Student: How does this starting nanobody sit on its target, an ADP-ribosyl cyclase from Eubacteriales?

Target: MKVGDYSKMASYFDTSSPVDSAVFWSGNKEGAAVYANSVGGTIMEQTPGGQVFDNWRGLQGMYPEWDMGITPQKPIWTALSSQYAEGASGNVTYAVKEGYANPKSVWKTVEFPILKDLQDDGIVTNITTHVIKE

Starting nanobody: QVQLQESGGGLVQPGGSLRLSCAASGFTSRPRRESWVRQAPGKGLEVVSDINNDDGKTYYADSVRGRFTISRDNAKNTLYLQMNSLKPEDTAVYYCAKSYSKYAPFNFRYRGPGTQVTVSS

Folding the sequences together gives this model.
């Protein structure tokens, strides 16, 4: 599989979410999952598509070419994240580790711009920040 | 509010041609990708072609490469699919779809109601 095909692979993963349920995160995946569970929401990794990709590491023998310096997982992860963002609706939450600062994060560069466009179209009604302590 | 409307479908003989159109309105920001997606009877969705509006690059599925041409008229805010050398296996409902992602995600939020293309003798 060539590097340019990873966006197409992301299309095979179901990352849909119910209205008002989408949680995005930076810095602390486990804390974001706990938060999402507490409010009846979801993070991308808890969607069917996210779980298939997240559990893919158990299939690493099938993809040995993915362990070099240019990690093929990153383009797929970016495509899944953009798909997850575009599928969101209603109230969405950004669950961020306290003190996290990365201007090149997938949140800043991919997810938030999409969510803002959806908000301007009336699909996303609110984008709330939740700070994860610890 | 966003609206997409496809037109130009119909019944055509094998080897024939059709031009599909998709009129769009109501987008607050310019979509980054615009696509034609089809669903044949009893099948899932297939991305037939798209344009990346950031760099103008186009994509075609292997099954249509060389026969179909995607294009856009910015003045009319209309997306086109010129379909030549049509085959019975091109029979499907064709949807136009638009995305704020520059990647090709499967779950298009903005999709029209579709237009039927039937290729039959």

Tutor: All structures and outcomes here are computed rather than measured, with each effect drawn from comparing predicted interfaces. Numbering runs sequentially along each chain, not by an antibody scheme.

The nanobody meets a mostly helical surface, chiefly through its CDR3 loop. Its Tyr100 lies against target Asp117, Leu118 and Asp121, and hydrogen-bonds to Asp121, as does its Tyr110. Binder Ser99 and Ser101 bond to target Glu86 and Ser82 respectively, while binder Arg109 reaches the target backbone. From CDR1, Thr28 and Ser29 engage the target's acidic patch of Asp117, Asp120 and Asp121.

Student: What happens with Thr28Lys and Arg109His in the binder?

Tutor: That design is predicted to bind much more weakly than the start. Thr28 had hydrogen bonds to target Asp120 and Asp121, and Arg109 to the backbone of target Glu86, Gly87 and Ala88. Histidine may be too short to replace arginine, but no reliable pose emerges, and neither change is tested alone.

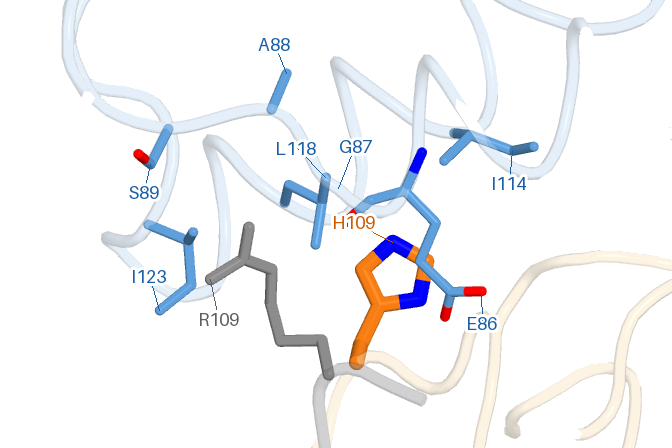
Arg109His overlaid on the earlier pose near target Glu86, Gly87 and Ala88, with the old side chain gray, the new orange and target residues blue. Each close-up shows one of several predicted models, with close polar atoms joined by dashes; the description keeps to bonds found in a majority of the models.

Student: And Thr28Ala, Tyr100Phe and Arg109Ile?

Tutor: The design ranks far lower than the start. Each change strips hydrogen-bonding groups from a side chain that used them, including the Tyr100 hydroxyl directed at target Asp121. Those losses plausibly matter, though the new contacts are uncertain.

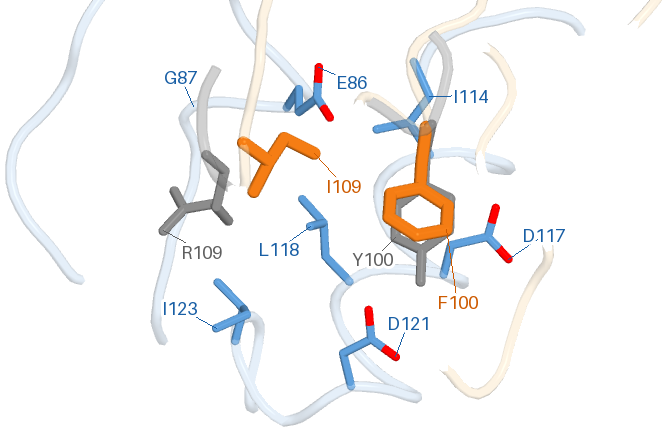
Arg109Ile and Tyr100Phe overlaid on the earlier pose, near target Glu86, Leu118 and Asp121.

Student: What about Pro105Asn with Arg109His?

Tutor: The predicted effect is strongly negative. Binder Pro105 rested on target Gln83, and its ring may have steadied CDR3. There is no dependable placement to inspect, and Arg109's backbone bonds are again at stake.

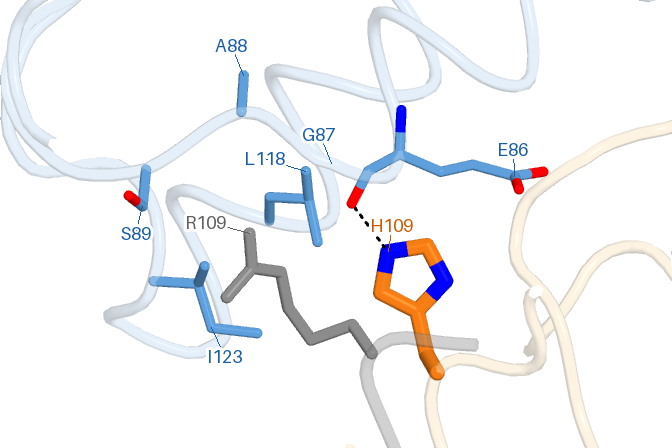
Arg109His beside target Glu86, Gly87, Ala88 and Ile123.

Student: How do Ser29Pro and Tyr100Arg fare?

Tutor: They are predicted to make binding much worse. Proline cannot supply Ser29's hydrogen bond to target Asp117. Arginine might seem suited to an acidic patch, but it lacks the ring that Tyr100 laid against target Leu118. Where either new residue settles is unclear.

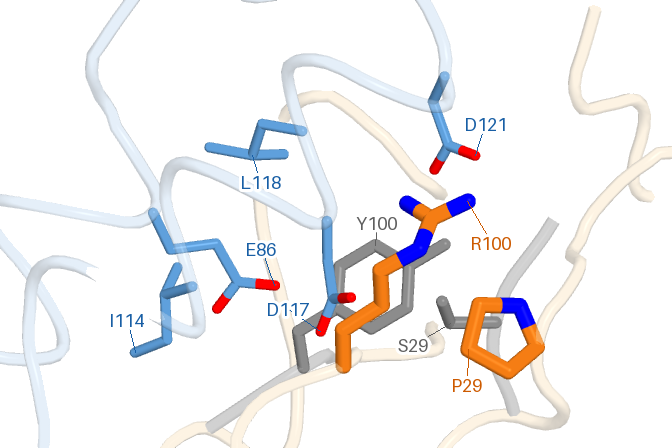
Tyr100Arg and Ser29Pro superimposed on the earlier pose, by target Asp117, Leu118 and Asp121.

Student: What do Ala104Pro and Asn107Gln do?

Tutor: This design is predicted to bind more tightly and becomes the running best. In CDR3, Asn107 only grazed target Asp14 and Gln83. Glutamine, one carbon longer, packs against and hydrogen-bonds to both, and also bonds to the backbone of target Thr15. Ala104 brushed target Ser7 and Ser11, while Pro104 has no lasting contact.

Glutamine's reach is a plausible explanation, but proline could contribute by shaping the loop. The pose also shifts: binder Val2 now meets target Ile123, for example, while binder Phe106 leaves target Ser11.

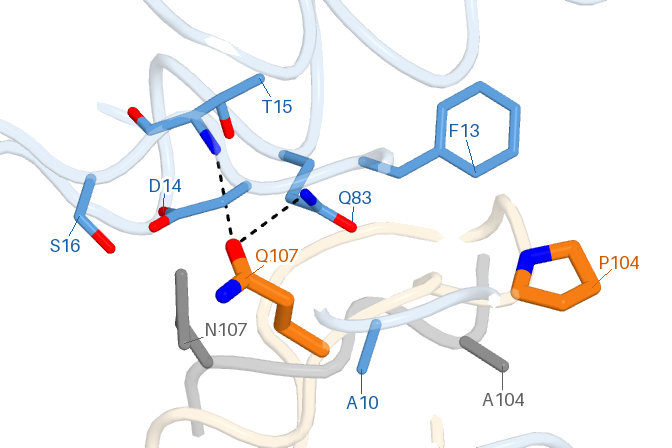
Asn107Gln and Ala104Pro with target Asp14, Thr15 and Gln83.

Student: Keeping those two, what if Thr28Asn and Tyr100Asn are added?

Tutor: The result ranks far below the running best. Thr28 bonded to target Asp120 and Asp121, and Tyr100 spanned target Glu86, Asp117, Leu118 and Asp121. Asparagine can hydrogen-bond but probably cannot cover the ring's surface, although no trustworthy pose confirms this.

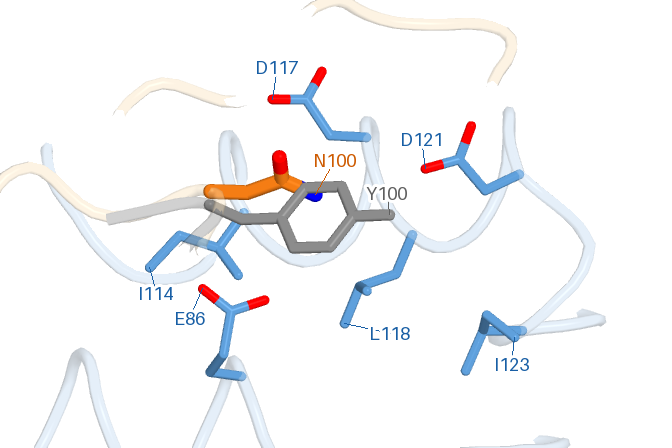
Tyr100Asn among target Glu86, Asp117, Leu118 and Asp121.

Student: And Tyr100Lys with Gln107Leu?

Tutor: Predicted binding is much weaker. Lysine gives up the aromatic ring, and leucine lacks the amide that bonded to target Asp14, Thr15 and Gln83. Either loss could explain why the nanobody has no clear placement.

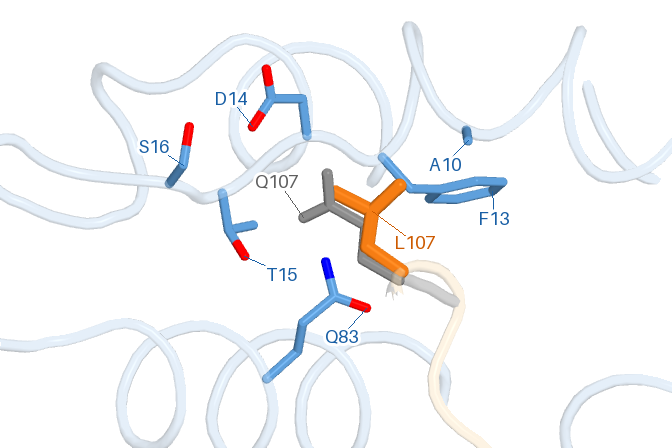
Gln107Leu near target Asp14, Thr15 and Gln83.

Student: What comes of Ser101Gly and Arg109Lys?

Tutor: That design ranks far lower. Ser101's hydrogen bond to target Ser82 gives way to a glycine backbone bond to target Glu86. Lys109 keeps arginine's bond to the backbone of target Gly87 and adds packing on target Ile123. However, the pose moves, separating binder Val2 from target Ile123, and target Glu86 loses its bond to binder Ser99 and its packing with binder Tyr100. The cost may lie in that wider rearrangement.

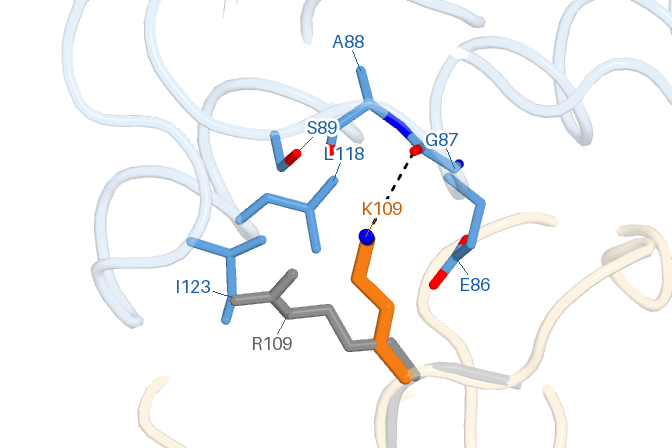
Arg109Lys near target Glu86, Gly87 and Ile123, with the old binder overlaid on the new pose.

Student: How about Phe106Gly and Gln107Arg?

Tutor: The pair has a large negative predicted effect. Binder Phe106 nestled against target Met9, Phe13, Ala79, Leu80 and Gln83, next to the hydrogen bonds of binder Gln107. Glycine removes the ring, and arginine replaces a neutral amide with a longer, charged group. Without a credible pose, the contacts cannot show which matters more.

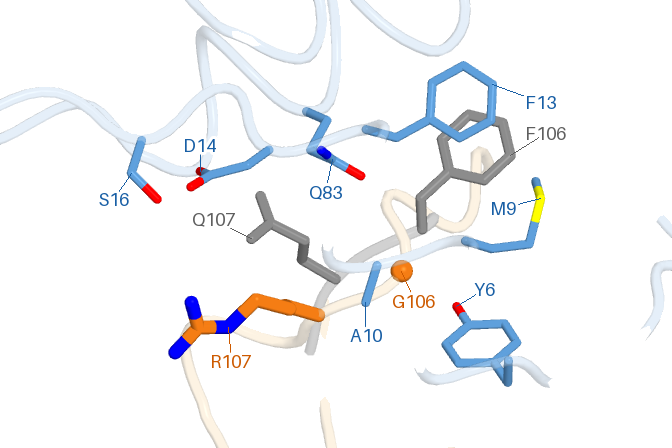
Gln107Arg and Phe106Gly overlaid on the earlier pose, near target Met9, Phe13, Asp14 and Gln83.

Student: What about Tyr100Thr, Phe106Thr and Phe108Met?

Tutor: This design is predicted to bind far worse. CDR3 loses three aromatic rings, of which Tyr100 and Phe106 lay on the target, while Phe108 made no consistent contact. Both packing and loop shape may suffer, but the new arrangement is unresolved.

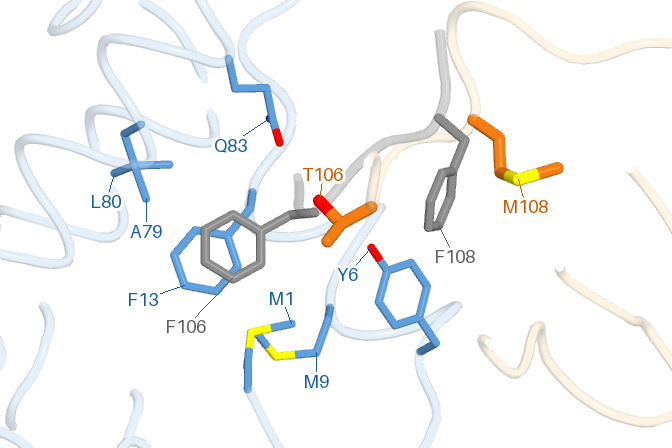
Phe106Thr and Phe108Met set on the earlier pose, by target Met9, Phe13 and Leu80.

Student: And Phe27Val with Ser99Lys?

Tutor: It ranks much lower. Phe27, in CDR1, only skimmed target Asp121, whereas Ser99 hydrogen-bonded to target Glu86. Lysine offers a complementary charge but may not fit where serine did. That remains a guess, since the pose is uncertain.

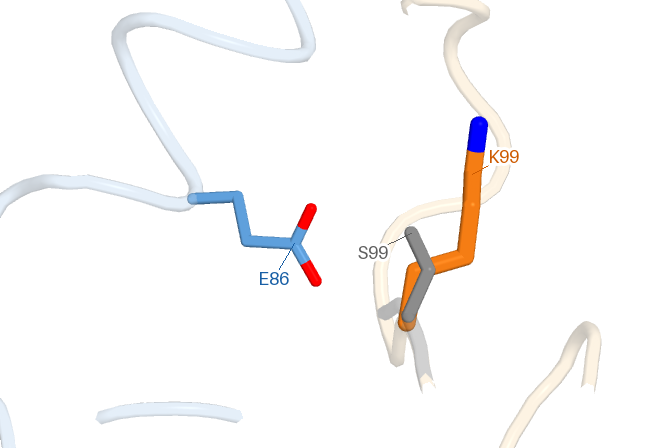
Ser99Lys superimposed on the earlier pose beside target Glu86.

Student: What follows from Ser29Asn, Gln107Tyr and Arg109His?

Tutor: Binding is expected to be much weaker. The replaced residues bonded to separate parts of the target: Ser29 to the acidic patch, Gln107 around target Asp14, and Arg109 to target Gly87. Their replacements are polar too, but perhaps have the wrong geometry, and no convincing pose appears.

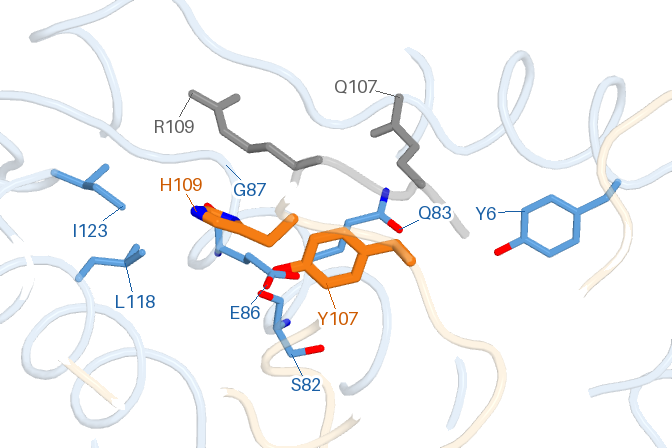
Gln107Tyr and Arg109His overlaid on the earlier pose, near target Gln83, Glu86 and Gly87.

Student: How do Arg30Ser and Phe106Gly fare?

Tutor: The design ranks higher, so both changes join the running best. Position 30, in CDR1, has no stable target contact before or after. Gly106 gives up phenylalanine's broad packing and merely brushes target Ser7 and Ser11, while binder Val2 gains contact with target Asp121. These contacts do not readily explain the gain. Still, glycine is tolerated here, which casts suspicion on Gln107Arg in the earlier pairing.

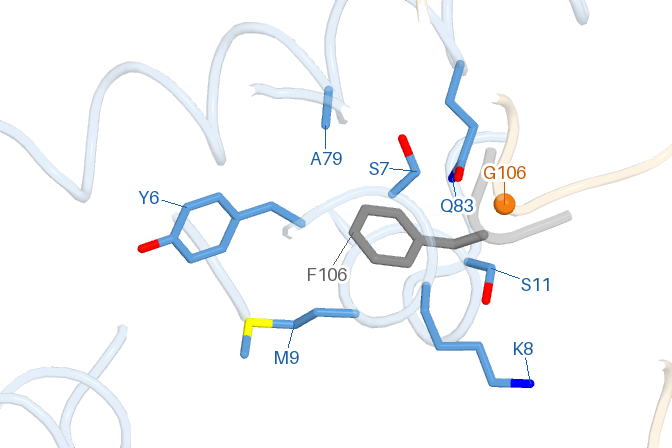
Phe106Gly with target Ser7, Met9, Ser11 and Gln83.

Student: From there, what do Glu34Met and Ser99Pro do?

Tutor: Their predicted effect is strongly negative. Binder Glu34 had no persistent contact with the target. Proline removes the Ser99 hydroxyl, a partner for target Glu86, and could distort CDR3, though the design cannot be placed reliably enough to tell.

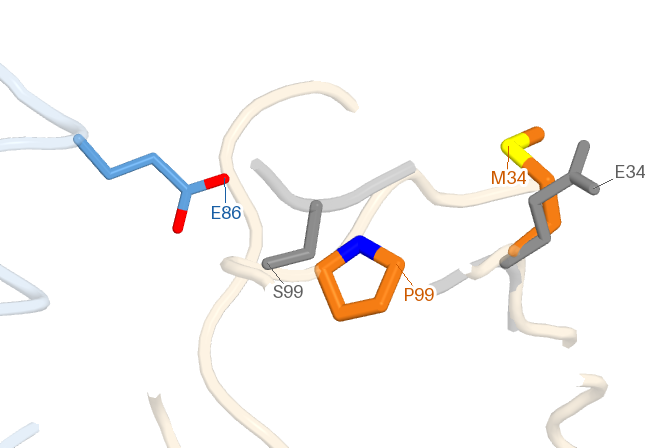
Ser99Pro and Glu34Met set on the earlier pose, with target Glu86.

Student: What about Thr28Lys, Pro105Ile and Tyr110Phe?

Tutor: This design is predicted to bind better, and all three carry forward. Lys28 loses threonine's side-chain hydrogen bonds but keeps a backbone bond to target Asp121 and lies against target Asp120 and Asp121, where positive charge should suit. Pro105 hardly reached target Ser7, whereas Ile105 rests on target Ser82 and Gln83. Phe110 retains tyrosine's packing with target Leu118 and Ile123 and adds target Glu86.

Elsewhere, binder Ser29 gains a bond to target Asp120, and binder Tyr100 reaches target Ile114. No single change can take the credit, but Lys28's presence suggests that Arg109His was the problem when those two were paired.

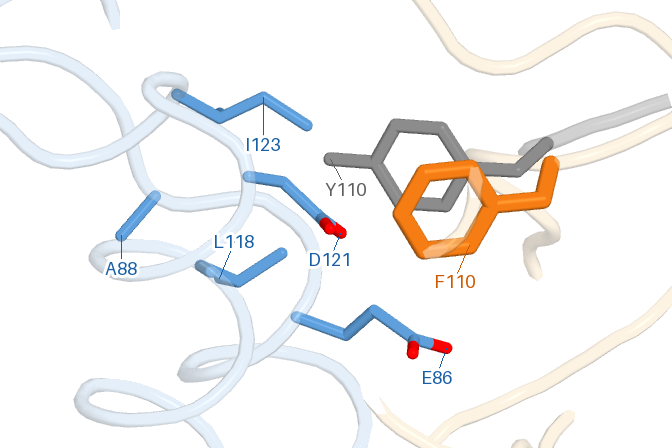
Tyr110Phe among target Glu86, Leu118 and Ile123.

Student: And adding Tyr59Gln, Gly106Glu and Arg109His?

Tutor: That ranks far lower than the running best. Tyr59, in CDR2, touched target Gly4, Gly106's backbone bonded to target Gln83, and Arg109 held the target backbone from Glu86 to Ala88. Histidine is again suspect, but with three changes and no secure pose the cause stays open.

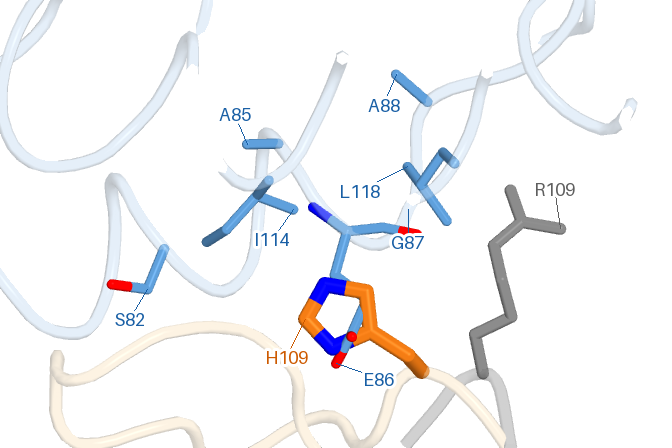
Arg109His overlaid on the earlier pose, near target Glu86, Gly87 and Ala88.

Student: Which design is best overall?

Tutor: The one carrying Thr28Lys, Arg30Ser, Ala104Pro, Pro105Ile, Phe106Gly, Asn107Gln and Tyr110Phe. It is predicted to bind far better than the start, with a confidently modelled interface.

Final nanobody: QVQLQESGGGLVQPGGSLRLSCAASGFKSSPRRESWVRQAPGKGLEVVSDINNDDGKTYYADSVRGRFTISRDNAKNTLYLQMNSLKPEDTAVYYCAKSYSKYPIGQFRFRGPGTQVTVSS

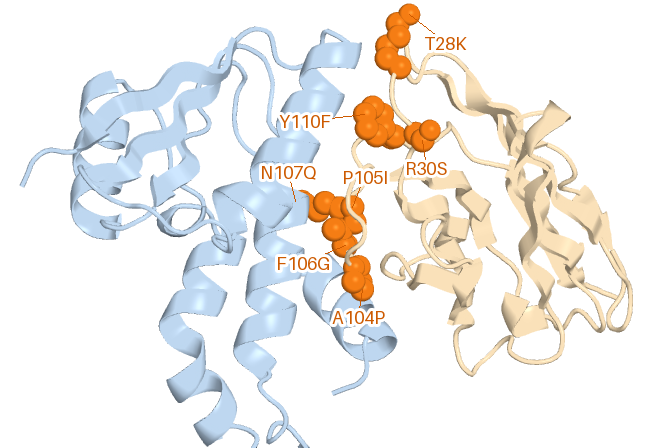
The whole final complex, with the target pale blue, the binder pale orange and side chains that differ from the start as orange spheres.

Student: So what does this target want from a binder?

Tutor: The predictions favor a CDR3 with well-placed hydrogen bonds: Tyr100 lying across target Leu118 and bonding to Asp121, Gln107 bridging target Asp14, Thr15 and Gln83, and Arg109 reaching the target backbone at Glu86 to Ala88. Small hydroxyl side chains at binder positions 29, 99 and 101 serve the target's acidic patch, Glu86 and Ser82 respectively. Around these, the favored combination has Lys28 by the acidic patch, hydrophobic packing from Pro104, Ile105 and Phe110, and glycine at 106.

The predictions argue against replacing Tyr100, Gln107, Arg109 or those serines, even with similar residues or with a positive charge facing an acidic neighbor. Every design that did so ranks far lower, although changes always come in groups, so each position's importance remains an inference.